# A Nanobody Against a DUF2283 Protein

The target is a DUF2283 domain-containing protein from unclassified Spirochaetota, and the sequence here may be one domain of it.

Target sequence: MKNLIIRDDQISLDFAVIEGEDFNSLIYAEQKGVGQNIDAMDEKGNTLTLRIDSIIDGRMVVQITEMIPPAKKPRA

Starting nanobody: QVQLVESGGGLVQAGDSLRLSCAASGRTSSIKAMAWFRQAPGKEREFVAAIYIVVDLPYYADSVRGRFTISKDNAKNTVNLRMNSLKSEDTAIYYCAAVLPSGSVNLPNENDYDYWGQGTQVTVSS

Co-folded model of the target and the binder:
Amino acid sequence: MKNLIIRDDQISLDFAVIEGEDFNSLIYAEQKGVGQNIDAMDEKGNTLTLRIDSIIDGRMVVQITEMIPPAKKPRA
Amino acid sequence: QVQLVESGGGLVQAGDSLRLSCAASGRTSSIKAMAWFRQAPGKEREFVAAIYIVVDLPYYADSVRGRFTISKDNAKNTVNLRMNSLKSEDTAIYYCAAVLPSGSVNLPNENDYDYWGQGTQVTVSS
């Protein structure tokens, strides 16, 4: 999975809307479809698992089914 | 258990506007999306509009896009359909429907909806 970032303004509760270039990449480059999972991150660095709920009019509605906080960075 | 009650139907003239309301009661916090379907005499029921409740994302059939607006009223657990520029072709019984989270949903497909209202008549005279 490429580094998909979901912005806070795309999220409401446990749902998000993906559109634009990210949508095109998921559909045409990665050939994702309804019911499949997508790996992503939010703006806080949490790792997200997204399930594609529907695809309509160039928009993808996903449900956030898992959120894992970022790991503590080791010291350099 | 969810109950849906439509209101706002009536007789109007072509070019008029009308607002339908669908009030949801029961376990409404679990509703993923709500929609309007319509059925004209002698025709199969057809999709009109839907809205994903949490992300507030509307979707419309091509025949109504630009004329109808679906919206939600969180304070009343109500979904509204504002119908502008009504045509005689819009004459139908309008049904409210709701889908619960149980996997993915095909919004235009009536078979994906779990709960239905009894319908409200809209009649548009020429």

The site consists mostly of strands and their adjoining loops, where the target's nonpolar Phe15, Val17, Ile56 and Val61 lie among charged residues such as Arg51, Asp53, Asp57 and Arg59. The 126-residue binder meets it mainly through the loops CDR1, CDR2 and CDR3. Numbering runs sequentially along each chain, without an antibody scheme.

All structures and binding outcomes here are computed estimates, and none has been measured. Each candidate is built on the current lead, the best design so far, and compared with it.

## CDR2 and CDR3 against the strands

Is a candidate with Tyr52 to Lys and Val105 to Ala likely to gain or lose affinity?

It is predicted to lose affinity. In the starting design, Tyr52 of CDR2 hydrogen-bonds to the target's Asp53 and Ser54, while Val105 of CDR3 pairs backbone to backbone with that aspartate. The candidate cannot be placed reliably on the target, so its contacts are unknown and neither substitution can be singled out.

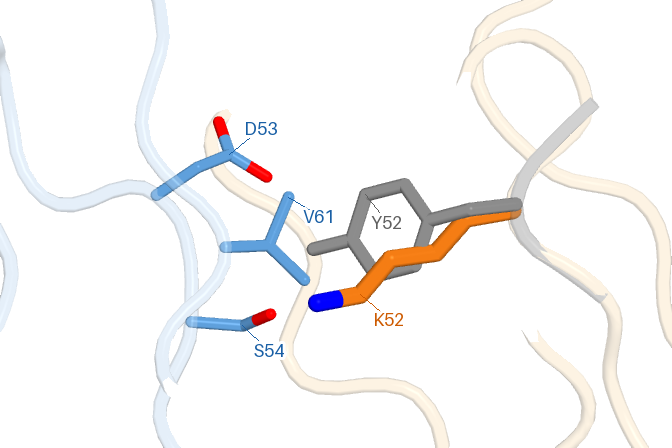
Tyr52 to Lys is overlaid on the earlier pose, with the old side chain gray, the new one orange and target Asp53, Ser54 and Val61 blue. Throughout, dashed lines are the polar contacts of just the one model drawn; only those that persist from model to model count as bonds in the text.

What does Gly103 to Gln do to binding?

It leaves predicted binding about unchanged and is not kept. Glycine and glutamine alike only graze the target's Arg51 and Asp53 from this CDR3 position, so the added amide seems to find no useful partner.

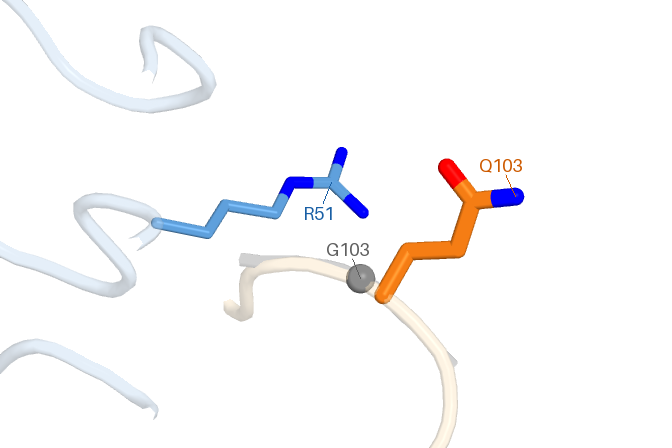
Gly103 to Gln is shown with target Arg51.

How does Leu57 to Trp with Tyr59 to Lys stack up against the current lead?

It falls behind in predicted binding. In CDR2, Leu57 rests on the target's Val17 and Arg59, and Tyr59 on the target's Ile56 and Asp57. No dependable pose emerges for the candidate. Tryptophan's bulk or the loss of the tyrosine ring could spoil that packing.

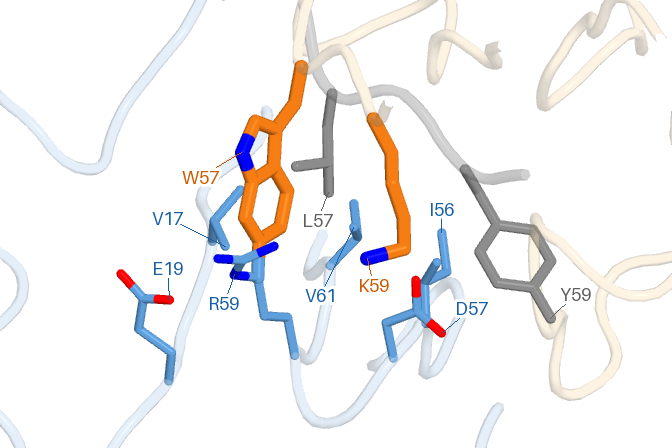
Leu57 to Trp and Tyr59 to Lys appear with target Val17, Ile56, Asp57 and Arg59.

Should Val54 to Ala with Pro101 to Arg be considered a gain-of-binding variant?

Yes, it gains predicted binding and becomes the current lead. Pro101 in CDR3 has no stable contact, whereas arginine forms a salt bridge with the target's Asp14. In CDR2, the smaller Ala54 still touches the target's Leu13 and Phe15 and adds a backbone hydrogen bond to target Ser12. Binder Val55 picks up target Ala16, though Val105 loses its backbone bond. Either substitution, or both, could supply the gain.

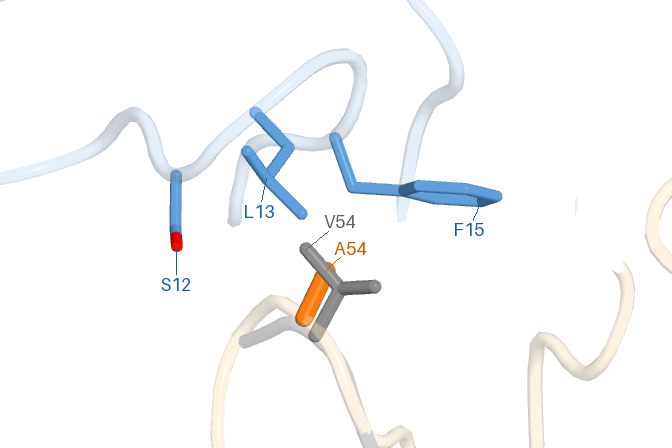
Val54 to Ala is shown with target Ser12, Leu13 and Phe15.

Would Pro58 to Tyr with Gly103 to Ser hurt how this binder sticks?

Yes, it is predicted to hurt. Pro58 in CDR2 only brushes the target's Arg59, Gly103 is similarly peripheral, and the candidate's placement is uncertain. Contacts do not explain the loss, although replacing proline or glycine can alter a loop's shape.

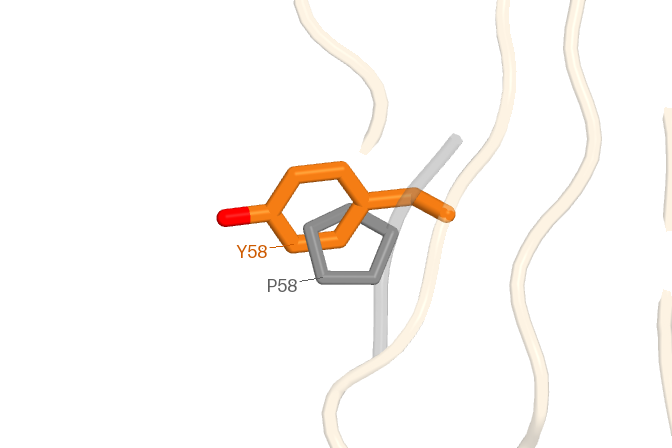
Pro58 to Tyr is shown with no target residue near enough to draw.

Does Tyr52 to His make this a better binder?

No, it is predicted to be about the same, and tyrosine stays. Histidine keeps the hydrogen bond to the target's Asp53 and lies against target Phe15 and Val61, while losing the bond to target Ser54. Binder Val105 regains its backbone bond. A smaller polar ring apparently does much of tyrosine's job.

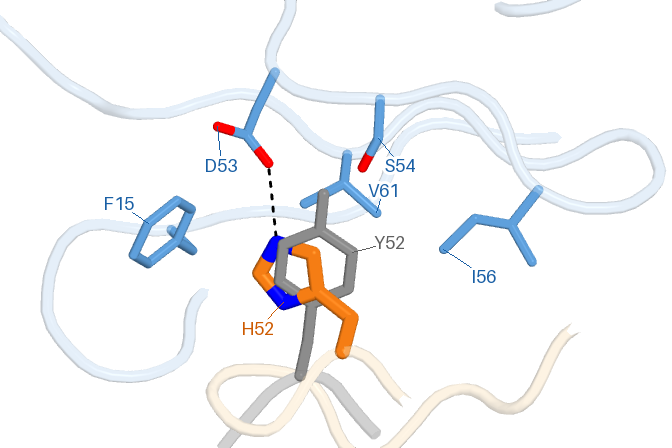
Tyr52 to His appears among target Phe15, Asp53, Ser54, Ile56 and Val61.

## The edges of the interface

Is affinity likely to rise or fall with Ala33 to Val and Gly103 to Gln?

It is predicted to rise greatly, and both substitutions enter the current lead. Neither Val33 in CDR1 nor Gln103 holds a steady target contact. Elsewhere, binder Tyr52 gains target Phe15, binder Leu57 gains target Ile56, and Arg101 adds a backbone hydrogen bond to target Gln63, while binder Tyr59 and Ser104 shed some contacts.

The effect may be indirect, through loop positioning. Gln103 alone is neutral in the starting design, but Val33 is never tested alone, so the two may cooperate.

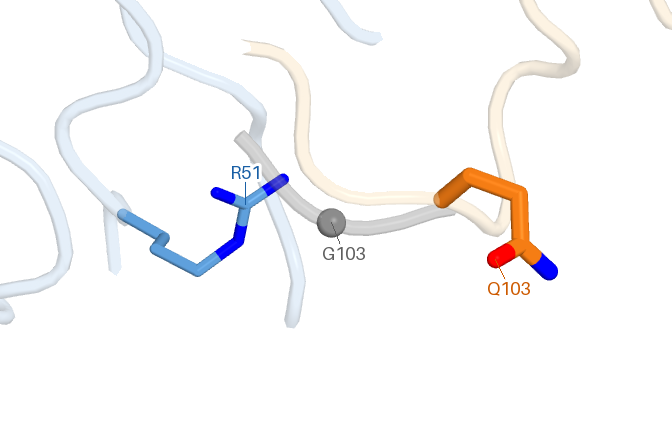
Gly103 to Gln is drawn with target Arg51.

What happens to binding with Ala54 to Ser and Leu107 to Glu?

Predicted binding is severely impaired. The new serine keeps the backbone bond to the target's Ser12 but leaves target Phe15. In CDR3, Leu107 covers the target's Ile56, a contact that glutamate gives up. Both substitutions bring polar groups to nonpolar surfaces, which plausibly explains the loss.

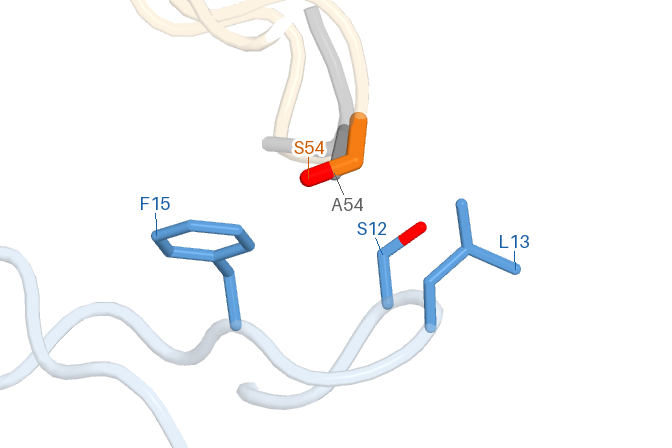
Ala54 to Ser is shown with target Ser12, Leu13 and Phe15.

Where does Ala54 to Val with Arg101 to Pro stand against the current lead?

It stands far behind in predicted binding. Restoring these starting residues removes the backbone bond to the target's Ser12, the salt bridge to its Asp14 and the bond to its Gln63. Valine also misses target Phe15 here. This supports the value of Ala54 and Arg101 together without separating them.

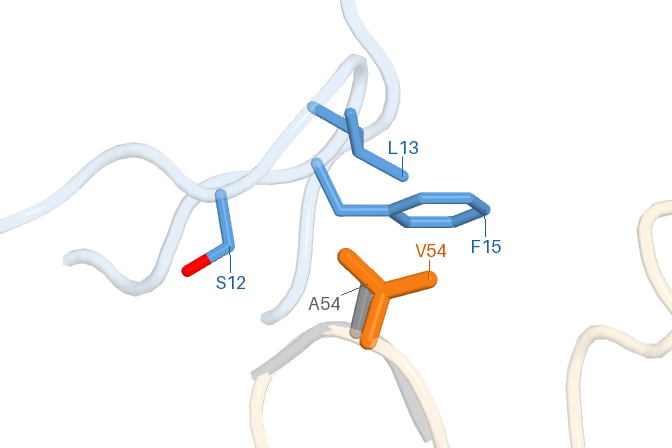
Ala54 to Val appears with target Ser12, Leu13 and Phe15.

## Around the target's Asp53

Does Lys32 to His count as a gain-of-binding substitution?

No, it brings a large predicted loss. Lys32 in CDR1 lies on the target's Phe15 and forms a salt bridge with its Asp53. Histidine keeps the packing but offers only a hydrogen bond, and binder Tyr52 loses its hold on both target residues. A long, positive side chain seems to suit this spot, despite the like charge of target Arg51 nearby.

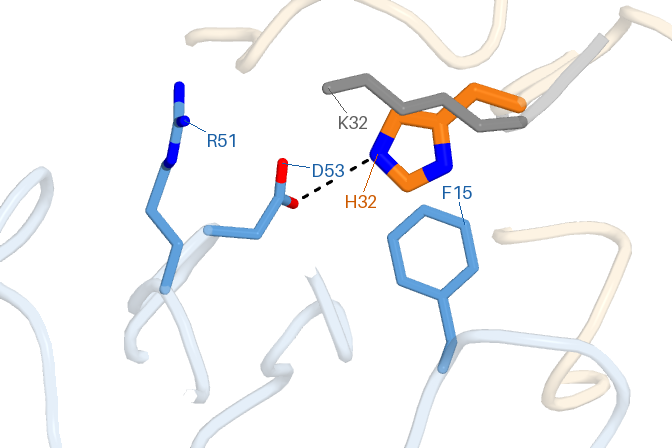
Lys32 to His is shown with target Phe15, Arg51 and Asp53.

Would Tyr52 to Phe hurt the binder's grip?

Yes, it is predicted to hurt badly. Phenylalanine still touches the target's Ser54, Ile56 and Val61, but without the hydroxyl it makes no hydrogen bond to target Asp53 or Ser54, and it also leaves target Phe15. Since histidine keeps the Asp53 bond and holds level in an earlier lead, that bond is probably the important one.

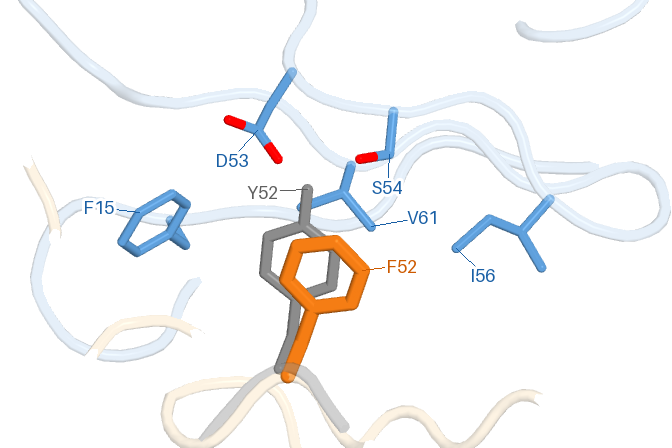
Tyr52 to Phe appears among target Phe15, Asp53, Ser54, Ile56 and Val61.

Is the nanobody a better binder with Tyr52 to Arg?

No, it is predicted to be a far worse one, and no trustworthy bound arrangement is found. Arginine could in principle pair with the target's Asp53, but its long, flexible chain may be a poor replacement for a ring seated against target Phe15 and Val61.

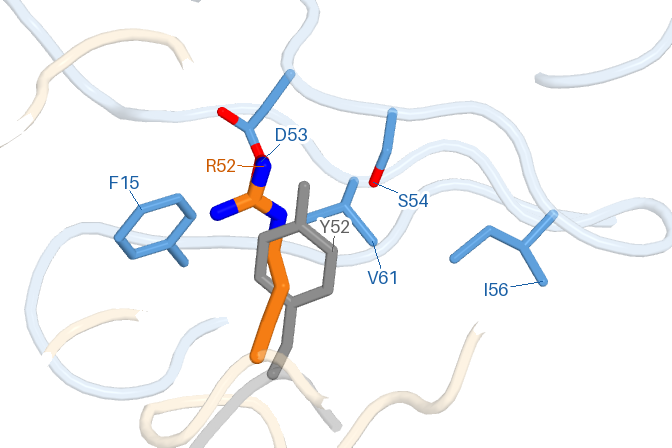
Tyr52 to Arg is drawn with target Phe15, Asp53, Ser54, Ile56 and Val61.

## The nonpolar patch and its charged borders

Are Val55 to Leu and Leu57 to Tyr together likely to raise or lower affinity?

They are predicted to lower it sharply. Binder Val55 sits on the target's Phe15, Ala16 and Val17, and leucine trades Ala16 for target Val61. Tyr57 keeps target Arg59 but exchanges target Ile56 for Val17, and binder Tyr52 loses Ile56 too. The larger side chains still make contact, but may push CDR2 out of its better fit.

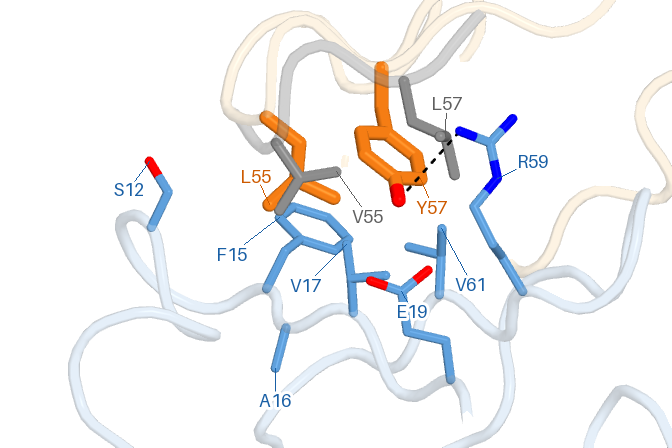
Val55 to Leu and Leu57 to Tyr appear with target Phe15, Ala16, Val17, Arg59 and Val61.

What effect do Val55 to Met and Arg101 to Tyr have on binding?

They greatly impair predicted binding, leaving no reliable pose to inspect. Methionine may be too long for valine's place beside the target's Ala16, and neutral tyrosine cannot reproduce the salt bridge to target Asp14. Their shares of the loss are unknown.

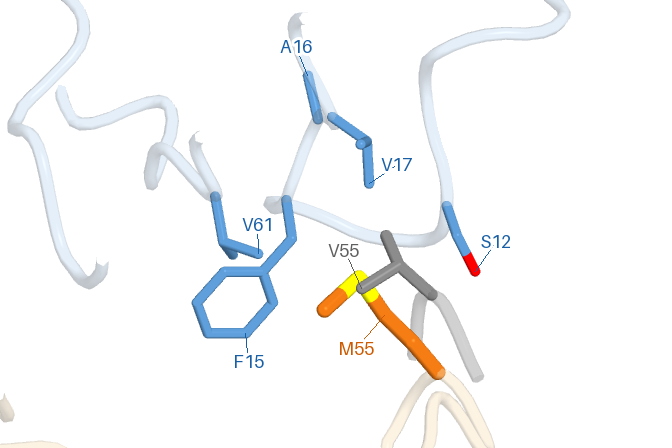
Val55 to Met is shown with target Phe15, Ala16, Val17 and Val61.

How does Arg101 to Tyr with Leu107 to Tyr compare with the current lead?

It trails far behind in predicted binding, and its position on the target is unresolved. The charge facing the target's Asp14 is again gone, while a bulky ring replaces the leucine on target Ile56. The substitution shared with the previous candidate is a reasonable suspect, but neither pair isolates it.

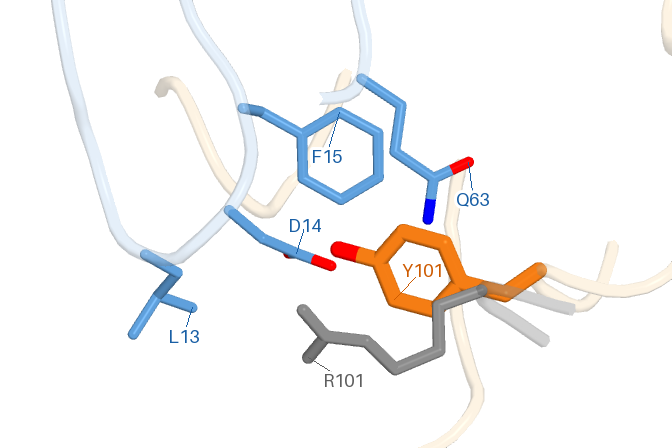
Arg101 to Tyr appears with target Leu13, Asp14, Phe15 and Gln63.

Should Tyr52 to Lys with Leu57 to Arg be classed as a gain in binding?

No, it is a large predicted loss, with no convincing model of the complex. Lysine removes the ring that bonds to the target's Asp53 and Ser54. Arginine puts a positive charge where leucine touches target Ile56 and Arg59, so repulsion may add to the lost packing.

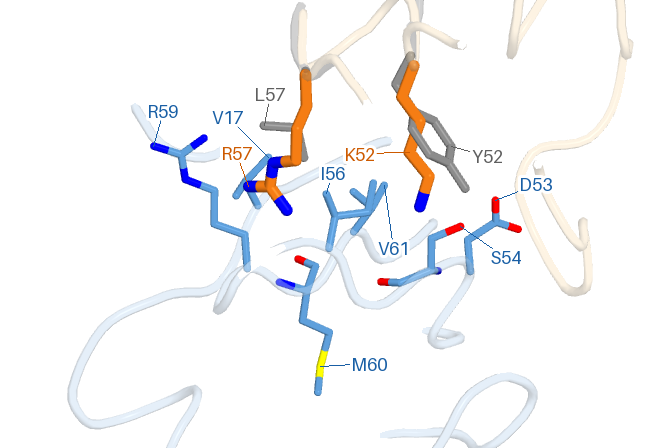
Tyr52 to Lys and Leu57 to Arg are overlaid on the earlier pose beside target Asp53, Ser54, Ile56 and Arg59.

## CDR3 and its neighbors

Would Ser102 to Gly hurt how the binder holds on?

No, it is predicted to help, and Gly102 joins the current lead. Serine has no lasting contact, whereas glycine makes a backbone hydrogen bond to the target's Arg51. Neighboring Arg101 settles onto target Phe15 while giving up its bond to target Gln63, and binder Lys32 and Tyr59 gain packing. Glycine's flexibility may let CDR3 lie more comfortably on the site.

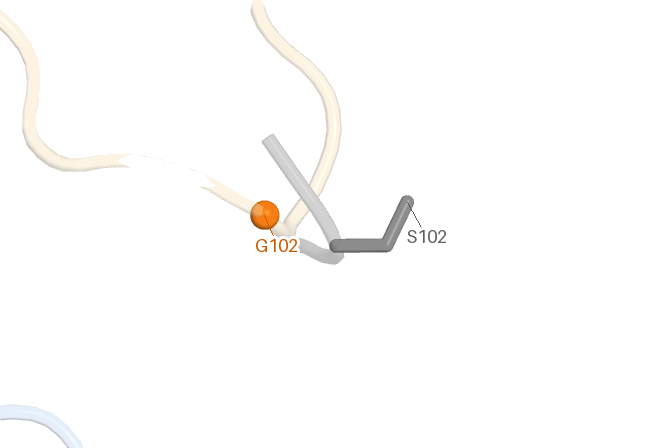
Ser102 to Gly is shown with no target residue close enough to draw.

Do Leu57 to Arg and Gln103 to Gly make a better binder?

No, they are predicted to make a much worse one. Arg57 touches the target's Val17 and gains a salt bridge with its Glu19, but leaves target Ile56 and sits near the like charge of target Arg59. Binder position 103 stays marginal, yet Gly102 loses its bond to target Arg51. Either substitution could be responsible, and the new salt bridge does not compensate.

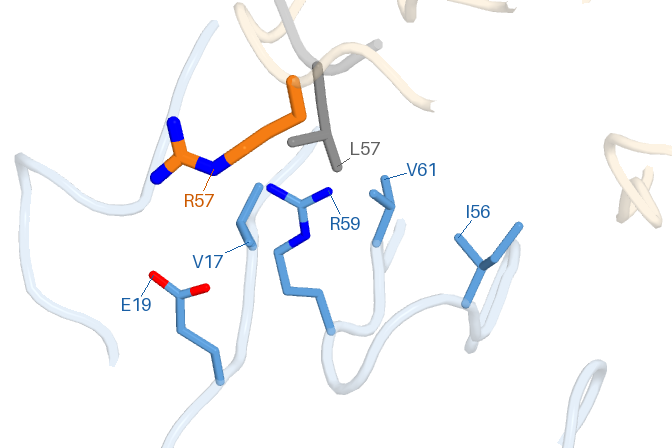
Leu57 to Arg appears with target Val17, Glu19, Ile56 and Arg59.

Is the Arg101 to Ser candidate likely to gain or lose affinity?

It is predicted to lose a great deal. Serine keeps neither the salt bridge to the target's Asp14 nor the contact with its Phe15, and binder Lys32 and Tyr59 lose some packing. This single substitution isolates the importance of Arg101, probably a matter of both charge and reach.

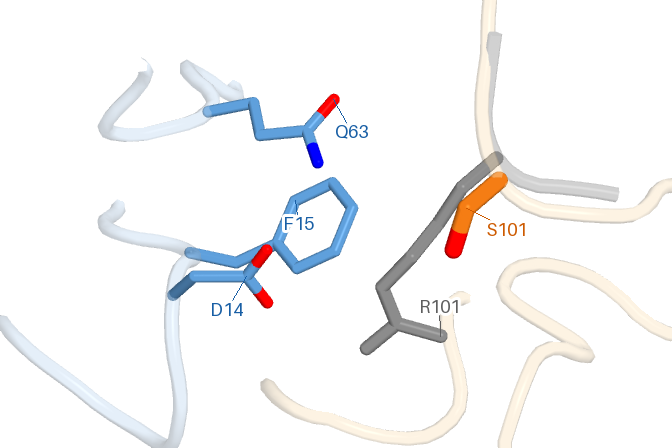
Arg101 to Ser is shown with target Asp14, Phe15 and Gln63.

## The whole interface

The best design combines Ala33 to Val, Val54 to Ala, Pro101 to Arg, Ser102 to Gly and Gly103 to Gln. Its predicted binding is far better than that of the starting nanobody, and its interface is modelled with confidence.

Final sequence: QVQLVESGGGLVQAGDSLRLSCAASGRTSSIKVMAWFRQAPGKEREFVAAIYIAVDLPYYADSVRGRFTISKDNAKNTVNLRMNSLKSEDTAIYYCAAVLRGQSVNLPNENDYDYWGQGTQVTVSS

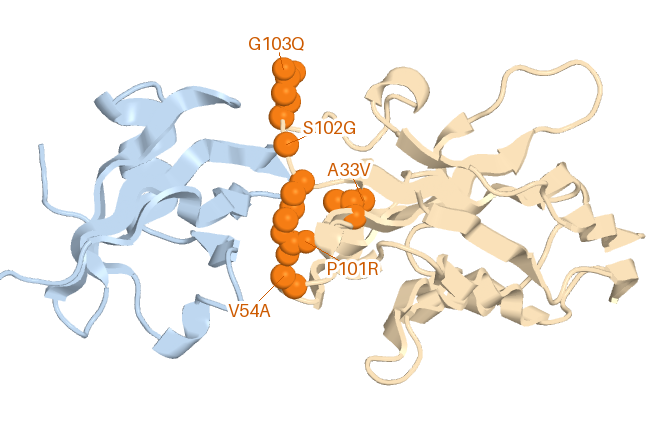
The final complex is shown with the target pale blue, the binder pale orange and the side chains that differ from the start as orange spheres.

The predictions favor a binder that meets the target's aspartates while covering the nonpolar surface around them. Long, positive side chains suit binder positions 32 and 101, where lysine pairs with target Asp53, arginine pairs with target Asp14, and both lean on target Phe15. Binder position 52 favors a ring that can hydrogen-bond to Asp53, either tyrosine or, in the one setting tested, histidine. Binder Tyr59 and the untested framework residue Arg65 engage target Asp57.

Around these, the favored binder residues are nonpolar and modest in size: Ala54 and Val55 by target Phe15, and Leu57 and Leu107 on target Ile56. Gly102 appears to permit a backbone bond to target Arg51, and Val33 with Gln103 seems to help indirectly.

The predictions argue against removing either positive charge, or replacing Tyr52 with a nonpolar ring or a flexible basic chain. They also discourage extra bulk, polarity or charge at the nonpolar positions, though that evidence comes only from paired substitutions.